# Side-chain choices in a minibinder for glycine cleavage system H protein

The target, glycine cleavage system H protein: MSLPKDLLYTEEHEWVKADDGSYVIGITDFAQDQLGDIVFVELPEVGDTVTKGDSIGSIESVKTVSDFYAPVTGKVVAVNETLEDEPELINSNPYDTGWILKLEEVEEADVKALLSSDDYEKVLD

The starting binder, 64 residues long: SSLKAQGMTLGQFAEIYRRLGREMLAEWRRRSAGMSVLAARRLRKRLIRDLRRQIRELREAYNA

The site on the target combines hydrophobic and acidic surfaces. Val39 and Phe40 lie on a strand, with Val62 in a nearby loop. Around them are the carboxylates of Asp37 and Glu45 in loops, Glu42 and Glu60 in strands, and Glu84, Asp85 and Glu88 in helical segments. The binder meets this site with two arginine-rich helices.

All structures and outcomes here are computed, and none has been checked by experiment.

## 1. R52M

Binder Arg52, on helix 2, forms salt bridges with target Glu42 and Glu60 and a hydrogen bond to Ser58. True or false: with R52M, the binder is predicted to bind less well than the starting design?

True, so the starting design stays. The mutant cannot be placed reliably on the target, leaving no new contacts to inspect. In this sequence, the polar bonds of arginine may help settle the binder's position.

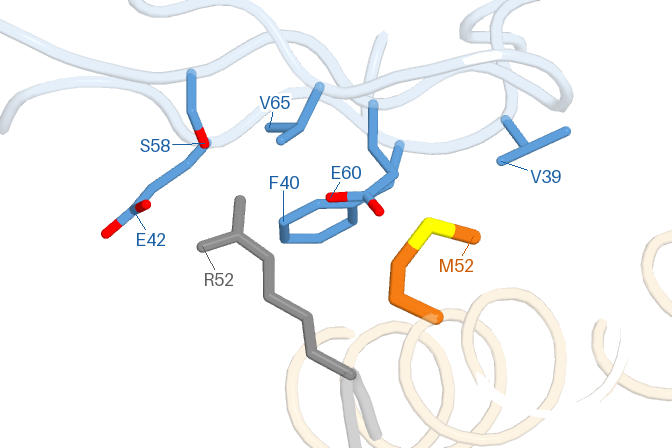
R52M, with the old side chain in gray, the new one in orange and target residues, including Glu42, Ser58 and Glu60, in blue. Throughout, dashed lines are the polar contacts of just the one model drawn; the text counts only contacts that most of the models share.

## 2. R44K

Binder Arg44, on helix 2, makes a salt bridge with target Glu84. Would the binder bind better or worse after R44K?

Better, according to the prediction, and R44K is carried forward. Lys44 makes the same salt bridge, so the contacts do not explain the gain.

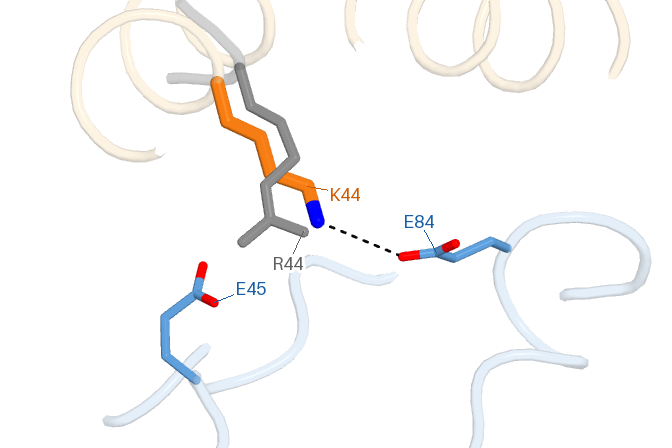
R44K beside target Glu45 and Glu84.

## 3. R52W

Binder Arg52 still bonds to target Glu42, Ser58 and Glu60. Would R52W strengthen the binder's grip?

No, it weakens the predicted grip, and arginine stays. Trp52 lies against Glu60 and hydrogen-bonds to it, but the salt bridges and the bond to Ser58 are gone. Elsewhere, binder Phe13 gains contact with target Val62, and binder Tyr17 with target Phe40. These additions apparently fail to offset putting a bulky, neutral ring among carboxylates.

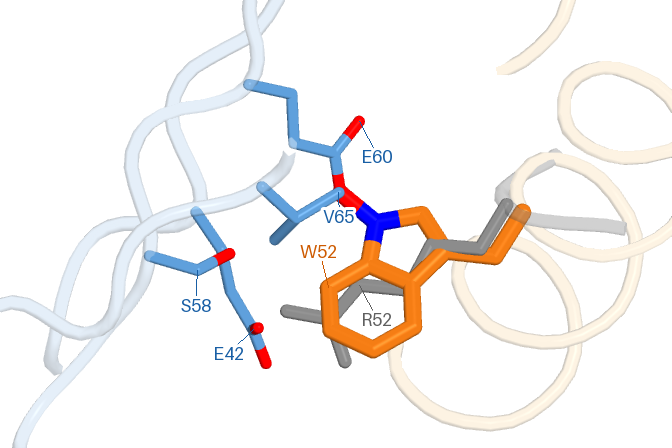
R52W with target Glu42, Ser58, Glu60 and Val65.

## 4. A14L

Binder Ala14, on helix 1, only grazes target Asp37, Val39 and Val62. Is the A14L mutant a poorer binder than the best design so far?

Yes, it is predicted to be poorer and is set aside. Leu14 presses against Asp37 and Val62, while binder Leu10 loses its own contact with Val62. The larger side chain may crowd a spot where helix 1 needs to lie close.

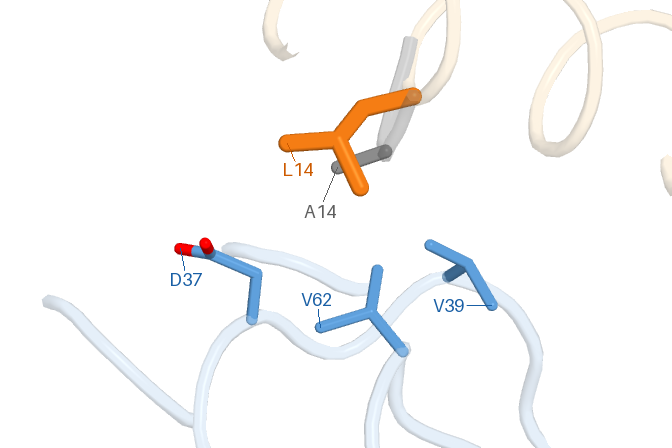
A14L facing target Asp37, Val39 and Val62.

## 5. L25W

Binder Leu25, on helix 1, rests against target Glu84. In which direction does L25W shift affinity?

Upward: predicted affinity rises, and L25W joins R44K. Trp25 keeps the Glu84 contact and also reaches target Phe40, so aromatic packing is a likely source of the gain. The surrounding charges rearrange as well. Binder Arg29 adds a salt bridge to target Asp85, and binder Lys44 switches from target Glu84 to Glu45.

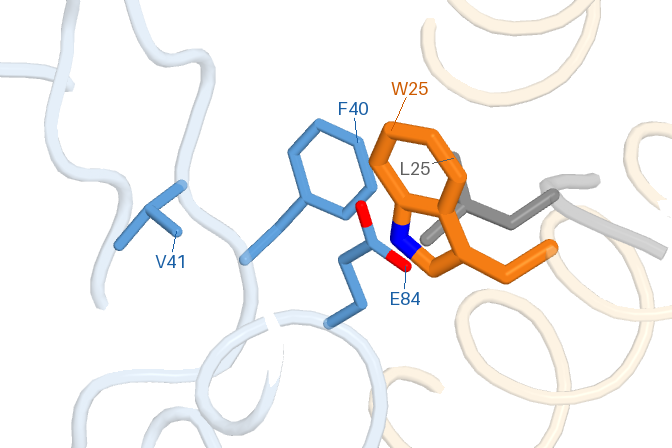
L25W with target Phe40, Val41 and Glu84.

## 6. R29H

Binder Arg29, on helix 1, now pairs with target Glu84 and Asp85. True or false: with R29H, the binder no longer binds as well as the best design so far?

False; it is predicted to bind about as well, and without a gain Arg29 stays. His29 replaces the salt bridges with a hydrogen bond to Glu84, and binder Arg41 loses its bond to the backbone of target Val46. A full positive charge at position 29 seems dispensable.

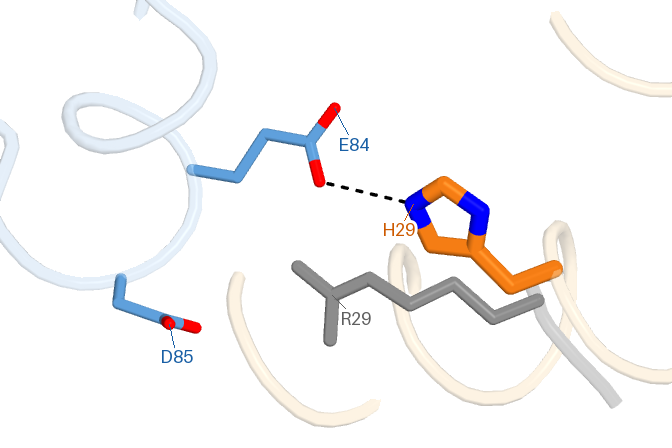
R29H next to target Glu84 and Asp85.

## 7. W25K

The ring of binder Trp25 lies against target Phe40 and Glu84. Would the binder bind better or worse after W25K?

Far worse, by prediction, so tryptophan stays. No dependable bound arrangement emerges for this mutant. Although lysine complements the nearby acids in charge, its thin, flexible chain probably cannot replace a broad ring against Phe40.

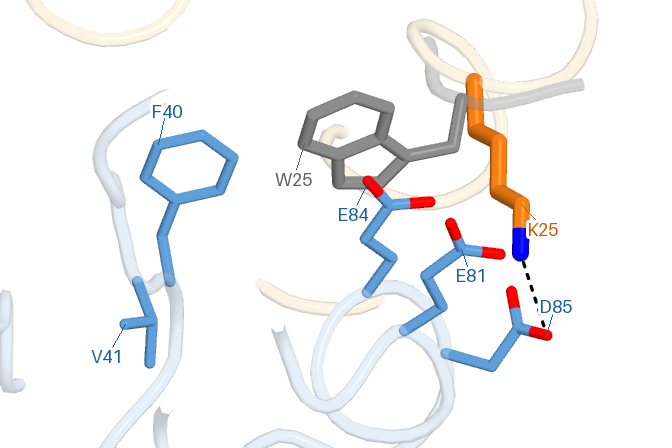
W25K among target Phe40, Val41, Glu81, Glu84 and Asp85.

## 8. Y17R

Binder Tyr17, on helix 1, touches target Val39 and Phe40 and hydrogen-bonds to Glu60. Would Y17R tighten the binder's hold?

No, the computed hold is much weaker, and the mutation is dropped. The mutant's placement is too uncertain to read contacts from. One possibility is that a long, charged side chain is costly to bury over hydrophobic Val39 and Phe40.

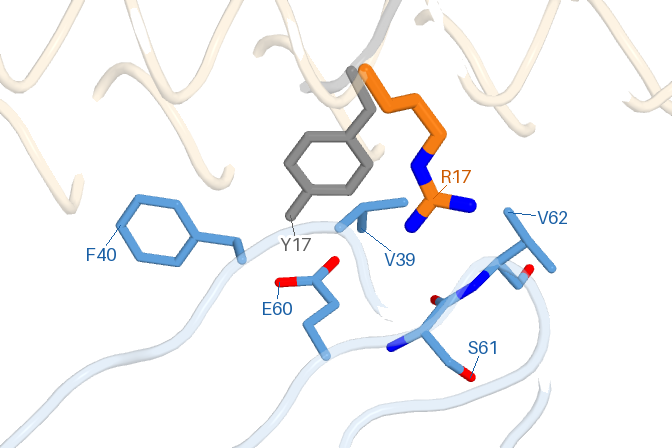
Y17R, laid onto the earlier design's pose, with target Val39, Phe40, Glu60 and Val62.

## 9. Y17Q

Binder Tyr17 still contacts target Val39, Phe40 and Glu60. Is the Y17Q mutant a poorer binder than the best design so far?

No, it is modelled as a better one, and Y17Q is kept alongside R44K/L25W. Gln17 retains only the packing against Val39, so the contacts alone do not account for the improvement. Taken with the arginine result, it suggests that this position suits a neutral side chain less bulky than tyrosine.

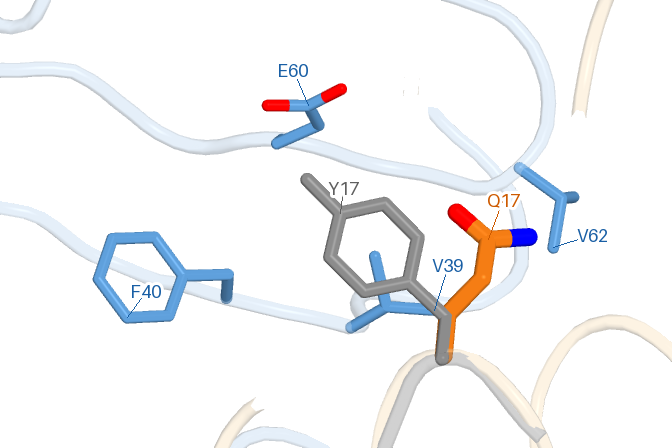
Y17Q near target Val39, Phe40, Glu60 and Val62.

## 10. R52M

In the R44K/L25W/Y17Q binder, Arg52 bonds to target Glu42, Glu60 and Ser58 just as it does at the start. Which way does R52M move affinity in this setting?

Neither way; predicted affinity is about unchanged, and Arg52 stays. Met52 gives up the polar bonds and lies against target Phe40 and Glu60. The same mutation hurts the starting design, so the mutations adopted since may hold the binder well enough for packing to substitute for charge.

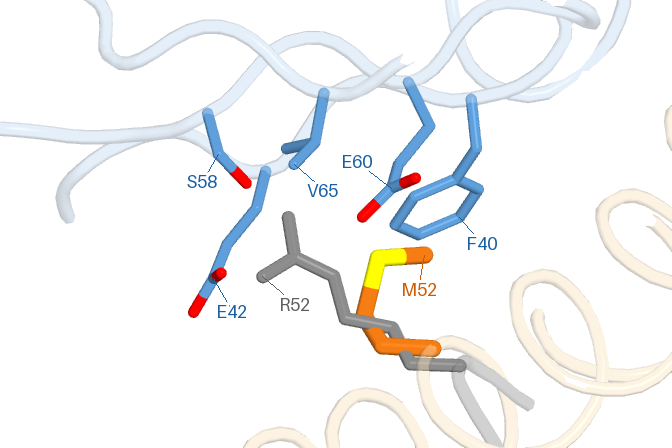
R52M with target Phe40, Glu42, Ser58 and Glu60.

## 11. L10R

Binder Leu10, on helix 1, leans on target Val62. True or false: L10R leaves the binder weaker than the best design so far?

False; computed binding is comparable, and leucine is retained. Arg10 still touches Val62, presumably through the hydrocarbon part of its chain. Binder Ala14 loses contact with target Asp37, and binder Arg29 its salt bridge to target Asp85, at no evident net cost.

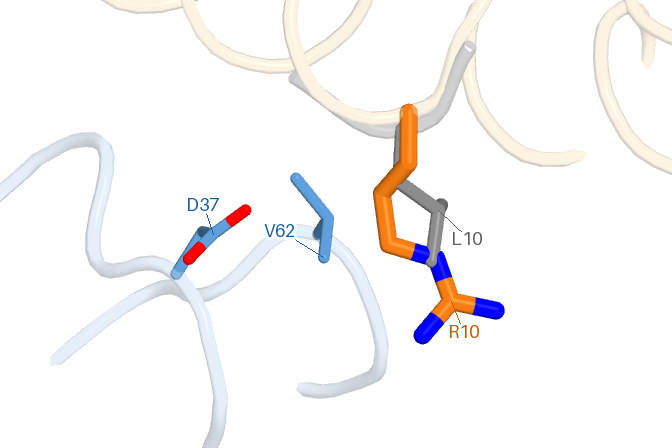
L10R beside target Asp37 and Val62.

## 12. K44N

Binder Lys44 forms a salt bridge with target Glu45. Would binding be better or worse after K44N?

Much worse in the prediction, so lysine stays. Asn44, shorter and uncharged, hardly reaches Glu45. Both arginine and lysine find an acidic partner from this position, which suggests that it needs a positive charge on a long side chain.

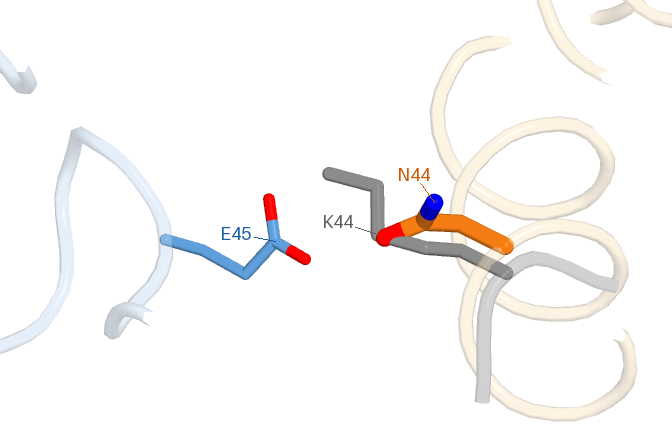
K44N opposite target Glu45.

## 13. W25Y

Binder Trp25 spans target Phe40 and Glu84. Would W25Y strengthen the grip on the target?

No, predicted binding stays roughly where it is, and Trp25 remains. Tyr25 keeps both contacts and adds a hydrogen bond to the backbone of target Val41. Either aromatic ring appears able to cover this surface, and the extra bond brings no clear net benefit.

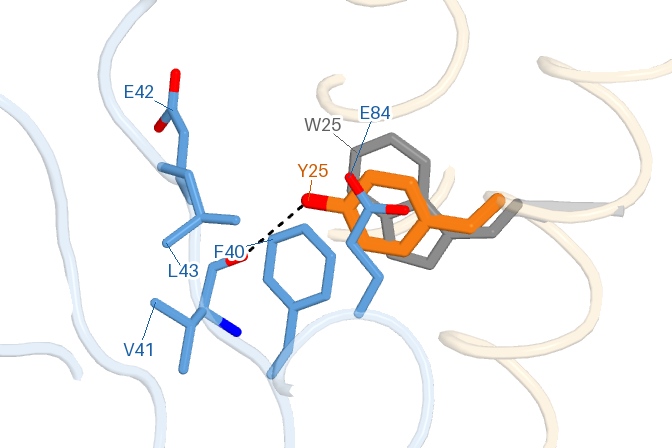
W25Y with target Phe40, Val41 and Glu84.

## 14. F13L

Binder Phe13, on helix 1, sits against target Val62. In which direction does F13L shift affinity?

Upward; affinity is expected to rise, and F13L is carried forward. Leu13 still touches Val62. In addition, binder Ala14 now meets that valine, binder Ile55 meets target Val39, and binder Arg59 gains a hydrogen bond to the backbone of target Lys63. The smaller side chain probably lets both helices settle closer.

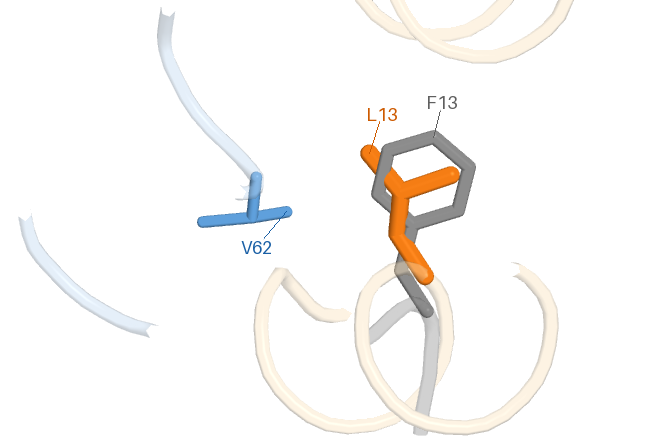
F13L against target Val62.

## 15. R52L

Binder Arg52 now makes salt bridges with target Glu42 and Glu60. Is the R52L mutant a poorer binder than the best design so far?

No, it is predicted to be equivalent, and Arg52 stays. Leu52 rests on target Phe40 and Glu60, as methionine does in mutant 10. With the rest of the interface improved, a medium-sized hydrophobic side chain seems a fair exchange for the salt bridges.

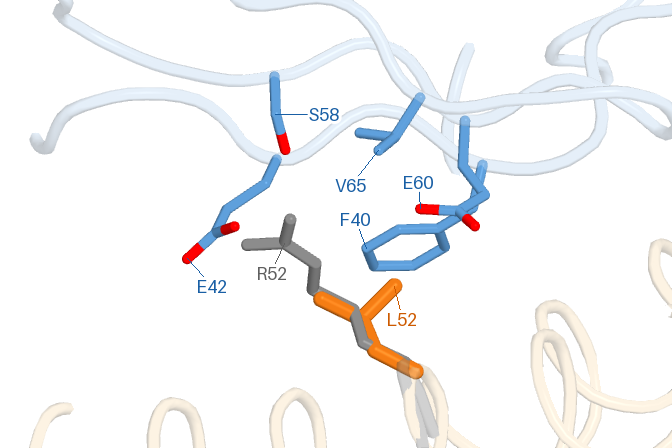
R52L among target Phe40, Glu42, Ser58 and Glu60.

## 16. R59E

Binder Arg59, on helix 2, forms a salt bridge with target Glu60. It also hydrogen-bonds to the target backbone from Ser61 through Thr64 and lies against Lys63 and Thr64. True or false: with R59E, the binder binds less well than the best design so far?

True, predicted binding is weaker, and arginine stays. Glu59 only brushes target Val62 and Lys63. A carboxylate cannot donate hydrogen bonds to backbone carbonyls and probably repels Glu60. Contacts shift elsewhere too: binder Arg18 and Arg52 pick up target Pro87 and Ser58, respectively, while binder Ala14 loses target Val62 and binder Arg29 its bridge to target Asp85.

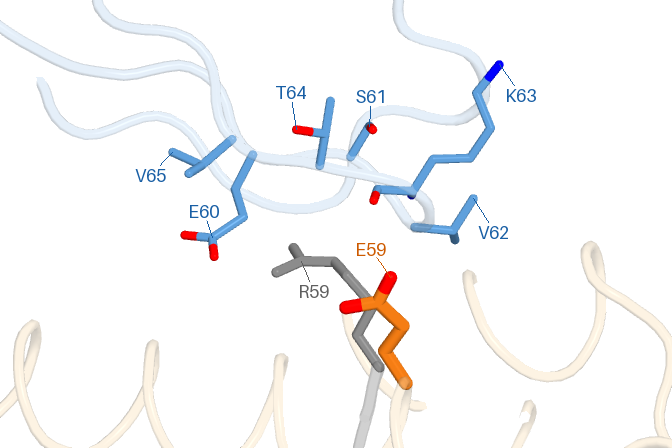
R59E along the target segment from Glu60 to Val65.

## 17. R18Q

Binder Arg18, on helix 1, hydrogen-bonds to the backbone of target Ile38, touches Val39 and forms a salt bridge with Glu88. Would the binder bind better or worse after R18Q?

Neither; modelled binding is similar, so Arg18 remains. Gln18 keeps the backbone bond and the Val39 contact but lets go of Glu88, while binder Arg52 regains its bond to target Ser58. The Glu88 salt bridge therefore looks optional.

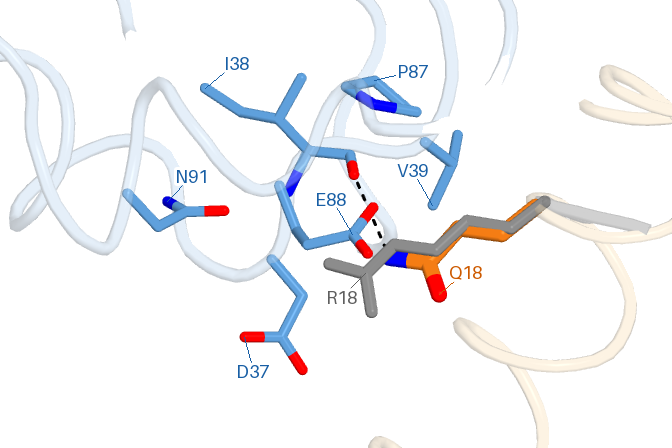
R18Q with target Ile38, Val39, Pro87 and Glu88.

## 18. W25R

Binder Trp25 continues to cover target Phe40 and Glu84. Would W25R strengthen the binder's grip?

No, the predicted grip is far weaker, and tryptophan stays. Arg25 touches Glu84 and forms a salt bridge with target Asp85, but it leaves Phe40. Binder Lys44 swings from target Glu45 to Glu84, binder Arg29 loses its bridge to Glu84, and binder Ala14 parts from target Val62. As with lysine, charge seems unable to make up for the lost aromatic packing.

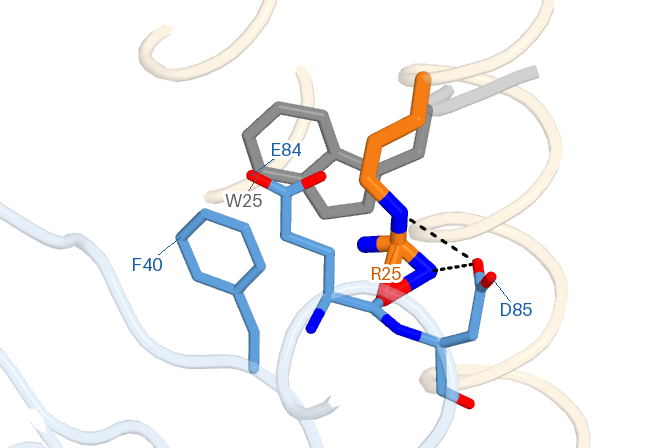
W25R near target Phe40, Glu84 and Asp85.

## The best design and what the target wants

The best design overall carries F13L/Y17Q/L25W/R44K. Its interface is modelled with confidence, and it is predicted to bind far better than the start.

Its sequence: SSLKAQGMTLGQLAEIQRRLGREMWAEWRRRSAGMSVLAARRLKKRLIRDLRRQIRELREAYNA

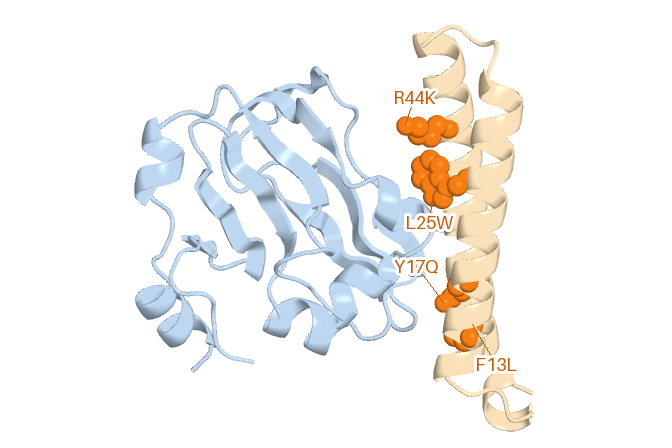
The whole final complex, with the target in pale blue, the binder in pale orange and the side chains that differ from the start as orange spheres.

On binder helix 1, the predictions favor an aromatic ring at position 25, tryptophan or tyrosine, lying against target Phe40 and Glu84. Toward target Val39 and Val62 they favor modest size: leucine over phenylalanine at binder position 13, alanine over leucine at 14, and neutral glutamine over tyrosine at 17.

On binder helix 2, they favor well-placed positive charges, with lysine at 44 reaching target Glu45 and arginine at 59 engaging target Glu60 and the backbone that follows it. Other salt bridges appear more negotiable. Tested singly, the binder tolerates glutamine at 18 and histidine at 29, and it accepts methionine or leucine at 52 once the rest of the interface has improved. Binder position 10 takes either leucine or arginine against target Val62.

The changes to avoid most, by these predictions, are lysine or arginine at binder position 25, arginine at 17 and short, neutral asparagine at 44, followed by glutamate at 59, tryptophan at 52 and extra bulk at 14. Acidic as this site is, the predictions favor covering its hydrophobic center with well-fitting neutral side chains and keeping positive charge for the carboxylates around it.